A nanobody against a Daphnia SleB domain protein

The starting design is a nanobody (VHH) directed at a cell wall hydrolase SleB domain-containing protein from Daphnia, of which the sequence here may be a single domain. Every structure and binding outcome below is a computational prediction, not an experimental measurement.

Target sequence: MTENVSLDRSTPQGKQNYDILKKTLIGEAASESEEGQRAIFWVIYNRVRGNNTYWYDAFEGNNIVGVCLAKHQFECWNPGEESDDLIKNLNTSWAKKKMAEIDEWLPRVFEEQNPIGECDHYNNPNKKEDWKELSCINNLDFVKTIGNHHFYRTKPI

Starting nanobody: QVQLQESGGGLVQAGGSLRLSCAASRSNIDIRKMNWYRQPPGMQRELVATILMGDVTNYADSVKGRFTISRDRARNTVYLQMNSLKPEDTGVYYCNAKIEDRWTGDENEYWGQGTQVTVSS

Predicted starting complex, target first:
């Protein structure tokens, strides 16, 4: 078992990976279907496996925690207003219910097919701000839409 | 510059409780990660508890179930509630934080000076 992508809550790294990932899914996709949330998990997984230093936080290293907390990669963790809002939302009964729903499938996520293959990016194409980073990247292939999100793969060189 | 100040250490009988505090010296920061370490007499410093963004926590096996890390964001303070203390919990307790300045985006690691915890039989 590769510890950097482990979701085994009986280990310190696995518990941190699981807990941060679940909260990231709330921040990025609370209103999306289970399929949409699974797809975002696989983007995070693919980023860990891709080992791109721009995709993970140097303090946390190349693991699920480091990918989720990487600066400028997942808006919900951006310092200031975004992370303050996420923390407030996580304390609501609504968010706790959504996290309980994620607990029904996340422990078994590796038993299901990866719906997005090697995709390492996504956005909501109807949100102007979501294009800000992607418009600076000219080697992405669109792969598919799930819910409100478009998923993209970095082209092979 | 950020400074971390521990408090709440002292002498306590086995089975007792203490609450340690670690306060950051300024506002307009994000505490991205806070750790409590301890250094038992004659031993190397060891990680006791961690709190990450979103209040995600982890504990060393030796303290799991007895210690609780938490924080008060309004006061920029992190706590370690230590219950059912044992003589083996004796040591200097240090807070360690990875902090981002909200204005500059700079991230730095800071250590407190430590607070002594002594648990007698």

Numbering is sequential along each chain, without an antibody scheme, and all mutations are in the nanobody. Its CDR2 lies along a helical stretch of the target from Pro12 to Lys23, with nanobody Met53 reaching across to target Leu69 and Trp77. CDR1 and CDR3 meet target loop residues, including Phe59, Glu60, Lys71 and Pro79, while the framework's Arg73 rests on target Ile87. Each variant is built on the best design so far, the current lead, and compared with it. The starting design is the first to hold that role.

1. K33G with L52V scores far below the current lead. Lys33 in CDR1 forms a salt bridge with target Glu60, and Leu52 in CDR2 packs against target Gln16 and Ile20. Glycine removes the charge and valine shortens the hydrophobic reach. No reliable pose emerges, and either loss could be responsible.

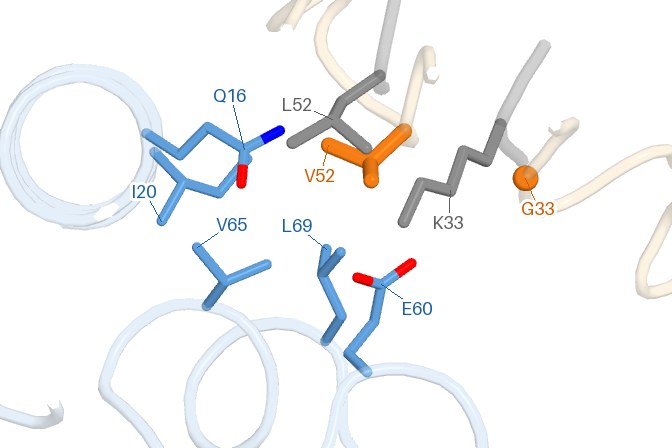
K33G and L52V near target Gln16, Ile20 and Glu60, with old side chains gray, new ones orange and target residues blue. In every panel, a dashed line is a polar contact in that particular model; a bond that most other predictions lack is treated as absent in the text.

2. V56L is strongly disfavored by the calculation. Val56 in CDR2 nestles against Asp19, Ile20 and Lys23 on the target helix. Leucine is also hydrophobic, but longer and differently branched. The variant cannot be placed with confidence, which suggests that shape matters here as well as hydrophobicity.

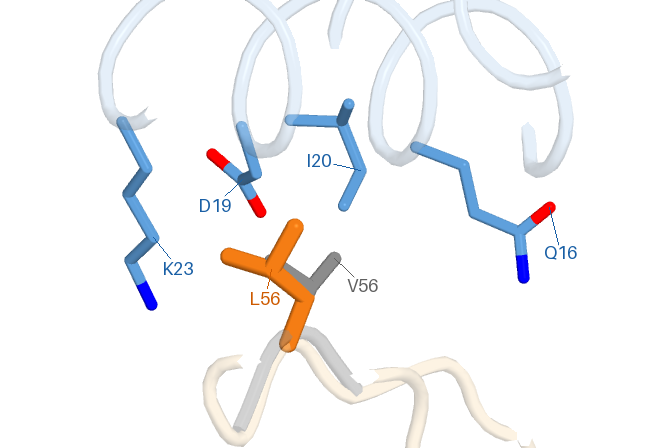
V56L laid onto the earlier design's pose, beside target Asp19, Ile20 and Lys23.

3. R32I underperforms badly in silico. Arg32 in CDR1 hydrogen bonds to the backbone of target Leu69. Isoleucine has neither the reach nor a side-chain donor for that bond, a plausible reason why the pose becomes uncertain.

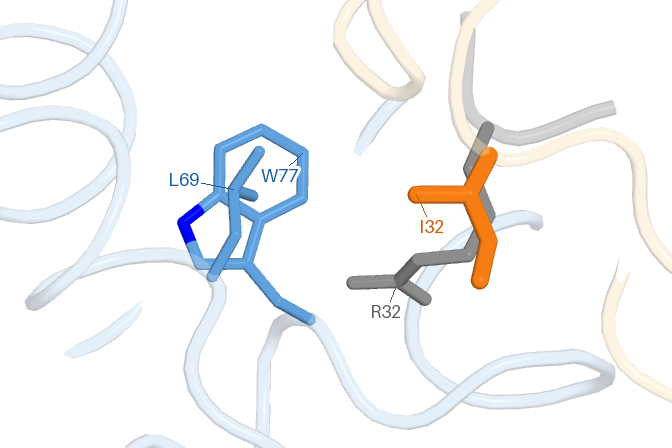
R32I with target Leu69 and Trp77.

4. With L52G and R102T, the modelled interaction gets much weaker. Glycine strips away the side chain that covers target Gln16 and Ile20. In CDR3, threonine replaces an arginine that lies against target Gly80 and pairs with target Asp84. There is no dependable pose, and the two effects cannot be separated.

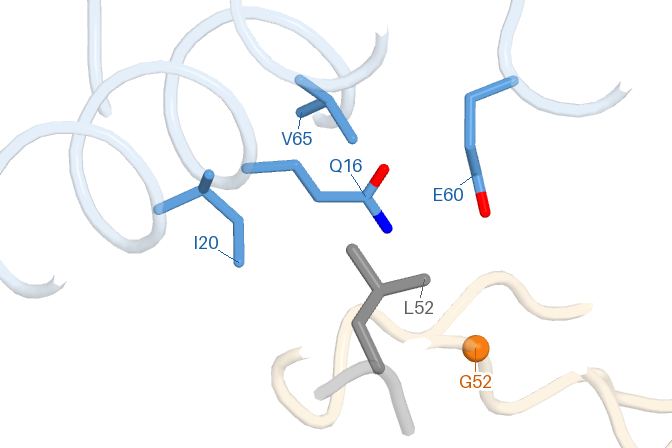
L52G with target Gln16, Ile20, Glu60 and Val65.

5. D30N scores far below the current lead. Asp30 in CDR1 touches target Pro79 and hydrogen bonds to the backbone of target Gly80, but sits near the like charge of target Asp84. Asparagine should ease that repulsion while keeping a similar shape, yet no convincing pose results. The contacts do not explain so large a drop.

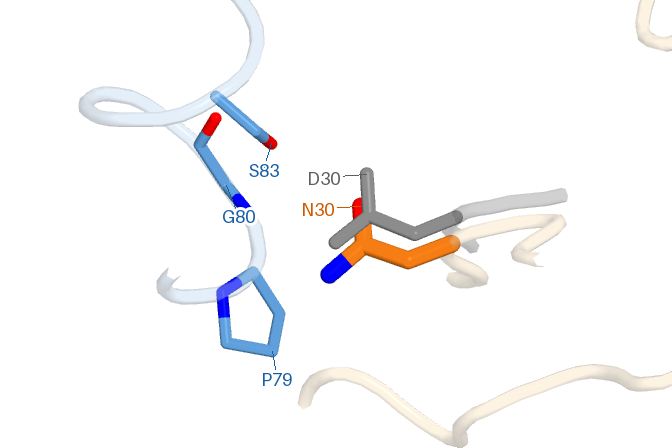
D30N with target Pro79, Gly80 and Ser83.

6. The calculation strongly disfavors G54F with N58G, both in CDR2. Gly54 makes a backbone hydrogen bond to target Lys23, a close approach that a phenyl ring might obstruct. Asn58 bonds to the backbone of target Pro12 and leans on target Gln16, contacts that depend on having a side chain. With the pose unresolved, either mutation may be at fault.

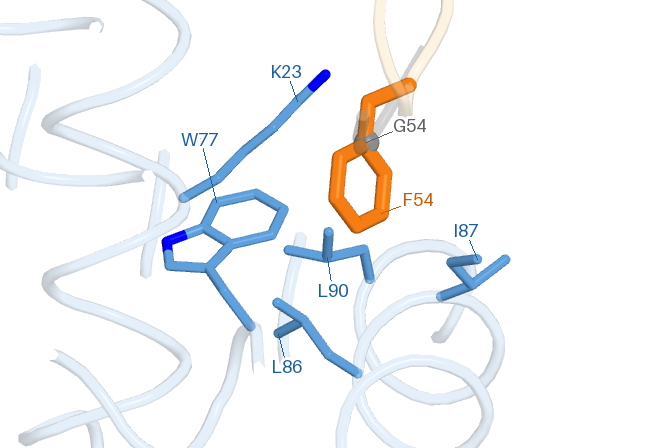
G54F with target Lys23, Trp77 and Ile87.

7. G54L with G105Y underperforms by a wide margin in silico. Both glycines hydrogen bond through their backbones, Gly54 to target Lys23 and Gly105, in CDR3, to target Lys71. Larger residues could crowd these contacts or restrict the loop conformations behind them, though the model offers no trustworthy pose to check.

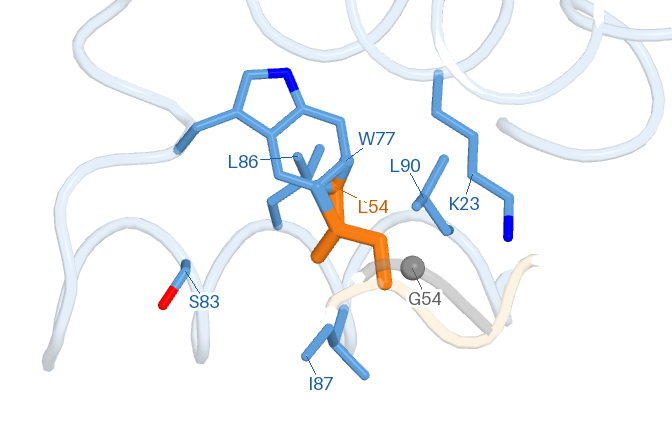
G54L with target Lys23, Trp77, Leu86 and Ile87.

8. G105K makes the modelled interaction much weaker and leaves the pose in doubt. It puts a positive charge where the nanobody backbone bonds to target Lys71. Repulsion may contribute, but a need for glycine's small size or flexibility would also fit the preceding tyrosine variant.

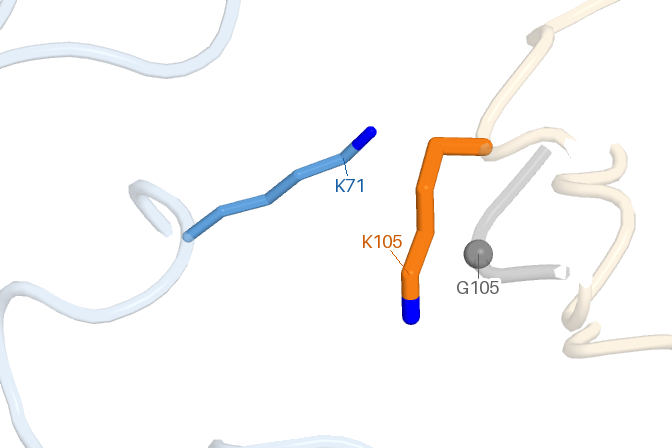
G105K beside target Lys71.

9. D30L with N58S scores below the current lead, though the complex keeps a defined pose. Leu30 still touches target Pro79 and removes the like charge near target Asp84, but loses the bond to target Gly80. Ser58 stays against target Gln16 and hydrogen bonds to it, giving up the bond to target Pro12. The lost backbone bonds may outweigh the gains, although neither mutation is isolated.

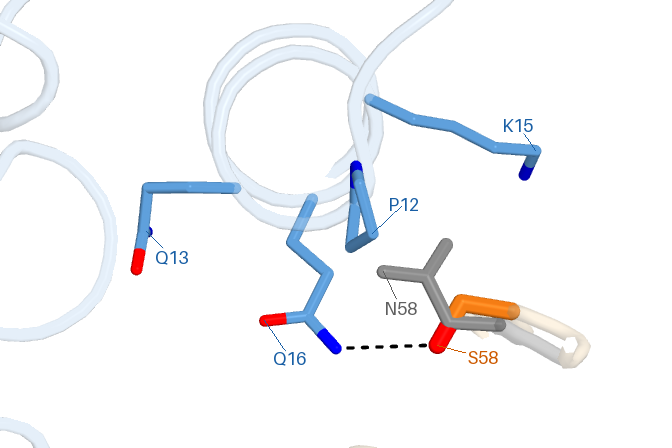
N58S with target Pro12, Lys15 and Gln16.

10. M53I with G54Y is heavily disfavored by the calculation. Met53 in CDR2 lays its flexible side chain on target Leu69 and Trp77, where a shorter, branched isoleucine may fit poorly. Tyrosine adds bulk next door, at the backbone contact with target Lys23. No firm placement is found to distinguish these possibilities.

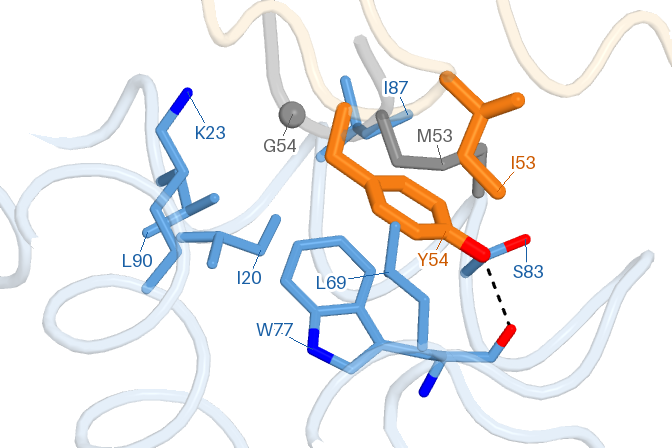
M53I and G54Y with target Lys23, Leu69 and Trp77.

11. D55V with N58S underperforms the current lead in silico. Asp55 in CDR2 only grazes target Lys23, although valine would remove any attraction to its charge. Serine again replaces the asparagine that bonds to target Pro12. The pose is uncertain, and the share of each mutation is unknown.

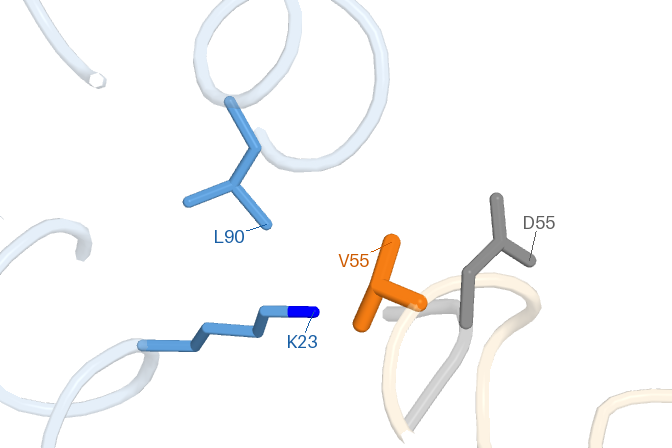
D55V laid onto the earlier design's pose, near target Lys23 and Leu90.

12. G54Y with R102D scores far lower than the current lead and yields no reliable pose. Aspartate turns the salt bridge with target Asp84 into a potential repulsion, while tyrosine may crowd the approach to target Lys23. Every variant so far that enlarges Gly54 fares very poorly, but each also carries another mutation.

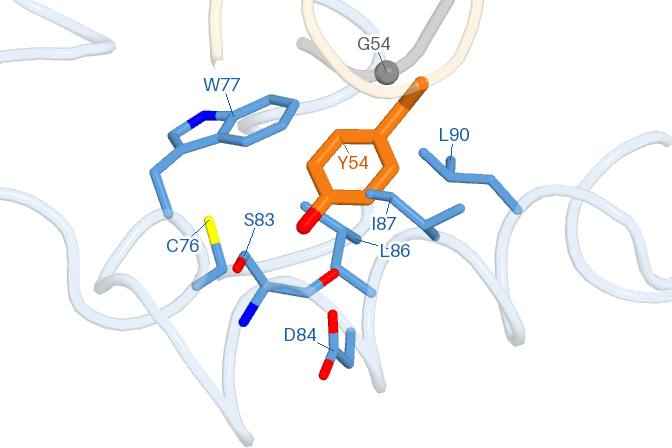
G54Y laid onto the earlier design's pose, near target Trp77, Asp84 and Ile87.

13. Under N58P, the modelled interaction weakens sharply. Proline cannot donate asparagine's hydrogen bond to target Pro12. It also constrains the backbone beside nanobody Thr57, which bonds to target Lys15. Either effect could account for the lack of a settled pose.

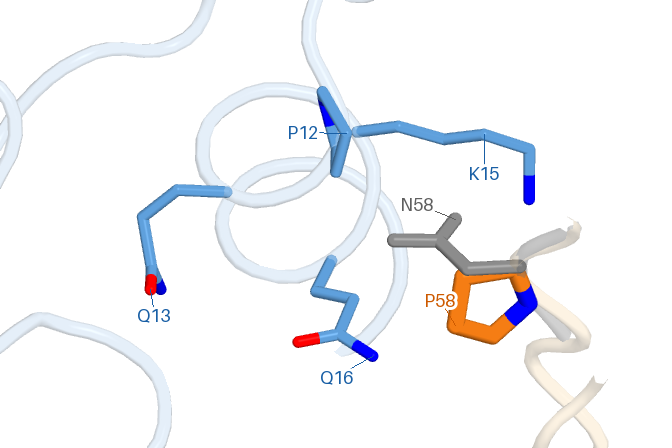
N58P laid onto the earlier design's pose, beside target Pro12, Lys15 and Gln16.

14. R32Y is strongly disfavored by the calculation, with no credible pose. Tyrosine can donate a hydrogen bond, but its rigid ring may not reach the backbone of target Leu69 as arginine does. Together with R32I, this suggests a need for a long, flexible donor or a positive charge.

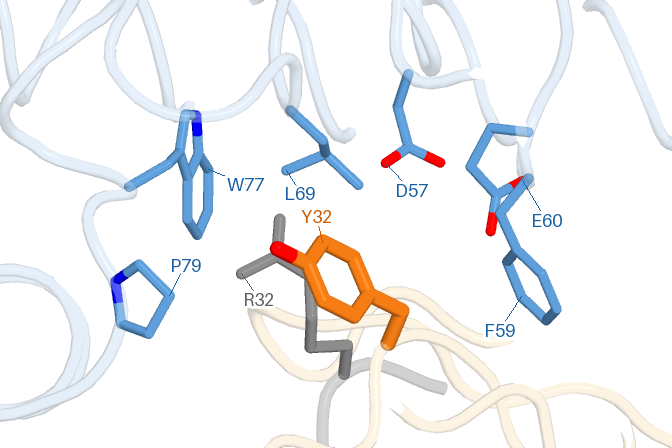
R32Y with target Phe59, Glu60, Leu69 and Trp77.

15. N58D scores below the current lead, which is still the starting design. Aspartate keeps asparagine's shape but loses the donor that bonds to the backbone of target Pro12. The pose is unclear, so it is only an inference that this site prefers a neutral donor.

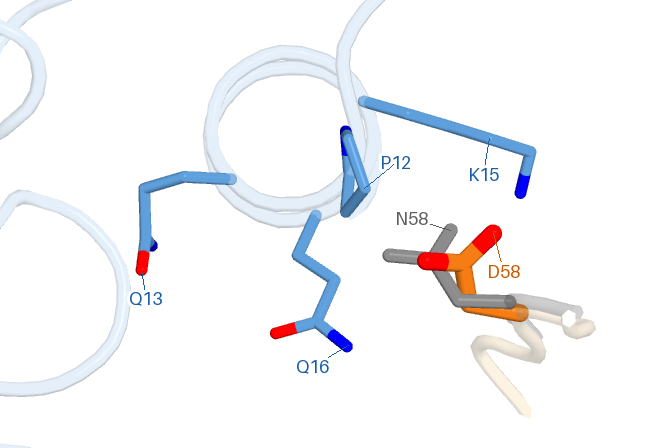
N58D with target Pro12, Lys15 and Gln16.

16. K33R outperforms the current lead in silico and replaces it. Arg33 keeps the salt bridge with target Glu60, adds a hydrogen bond to target Gln16 and packs against target Phe59. Nanobody Asn58 also gains a bond to that glutamine. Arginine's broad guanidinium group probably helps by linking the target's loop and helix, which lysine does not do in the model.

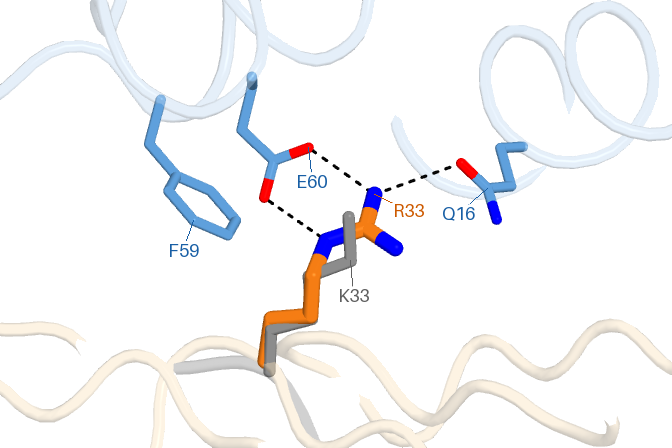
K33R with target Gln16, Phe59 and Glu60.

17. With N58T and E107Y added to K33R, the modelled interaction gets stronger, and both are carried forward. Thr58 gives up the bond to target Pro12 but keeps the one to target Gln16, and now packs against Pro12 and Lys15 as well. Its methyl group may supply packing that serine lacks. In CDR3, Glu107 lies against target Lys71 and near the like charge of target Asp57. Tyr107 removes that repulsion and rests on target Asp57 and Phe59. Both mutations look useful, but neither is tested alone.

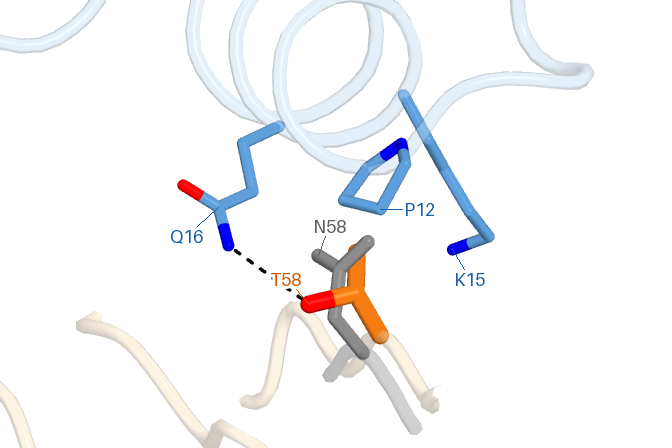
N58T with target Pro12, Lys15 and Gln16.

18. R102I is favored by the calculation and becomes the current lead. By now Arg102 only brushes target Gly80 and Asp84, so there is little to lose, and Ile102 makes only slight contact with target Pro79. These contacts do not explain the gain. The earlier threonine and aspartate variants carried other mutations and were built on a design in which the salt bridge was intact.

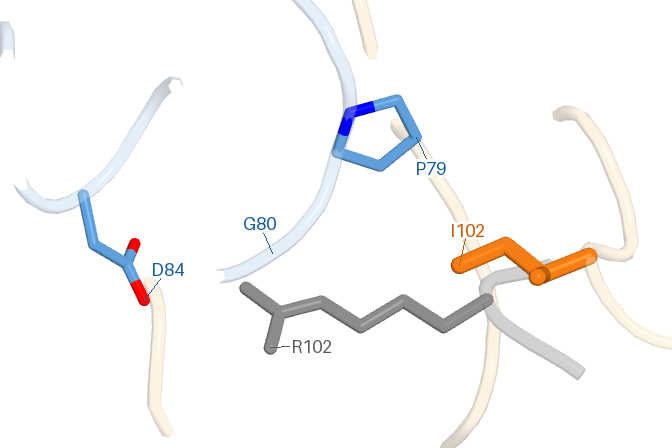
R102I with target Pro79, Gly80 and Asp84.

The best design overall combines K33R, N58T, E107Y and R102I. It scores far above the starting design, and its interface is predicted with confidence.

Final nanobody: QVQLQESGGGLVQAGGSLRLSCAASRSNIDIRRMNWYRQPPGMQRELVATILMGDVTTYADSVKGRFTISRDRARNTVYLQMNSLKPEDTGVYYCNAKIEDIWTGDYNEYWGQGTQVTVSS

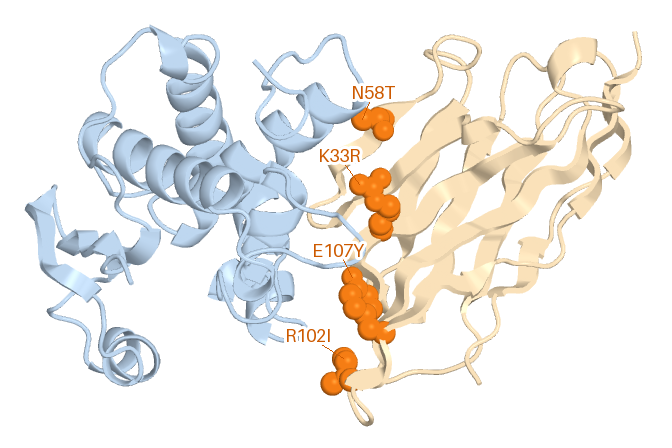
The final complex, with the target pale blue, the nanobody pale orange and side chains that differ from the start as orange spheres.

For this target, the predictions favor a close-fitting CDR2 with hydrophobic side chains of the right shape. Nanobody Leu52 covers target Gln16, Ile20 and Val65, Met53 covers target Leu69 and Trp77, and Val56 fits against target Asp19, Ile20 and Lys23. Nanobody Gly54 and Thr57 add backbone bonds to target Lys23 and Lys15. Position 58 appears to suit a small, neutral donor that can also pack, such as threonine.

Around this core, the predictions favor arginine at nanobody position 32, for the backbone of target Leu69, and at 33, for target Gln16 and Glu60. In the final model, nanobody Tyr107 packs on target Asp57 and Phe59 and hydrogen bonds to the aspartate, with Lys98 also against Phe59. Nanobody Glu100 and Arg73 form salt bridges with target Lys71 and Asp84, respectively, while position 102 is peripheral and accepts isoleucine.

The calculations argue against lengthening nanobody Val56, replacing Arg32 or Asp30, and placing proline or aspartate at 58 or lysine at 105. Enlarging Gly54, trimming Leu52 or replacing Met53 also looks risky, although that evidence comes only from paired mutations.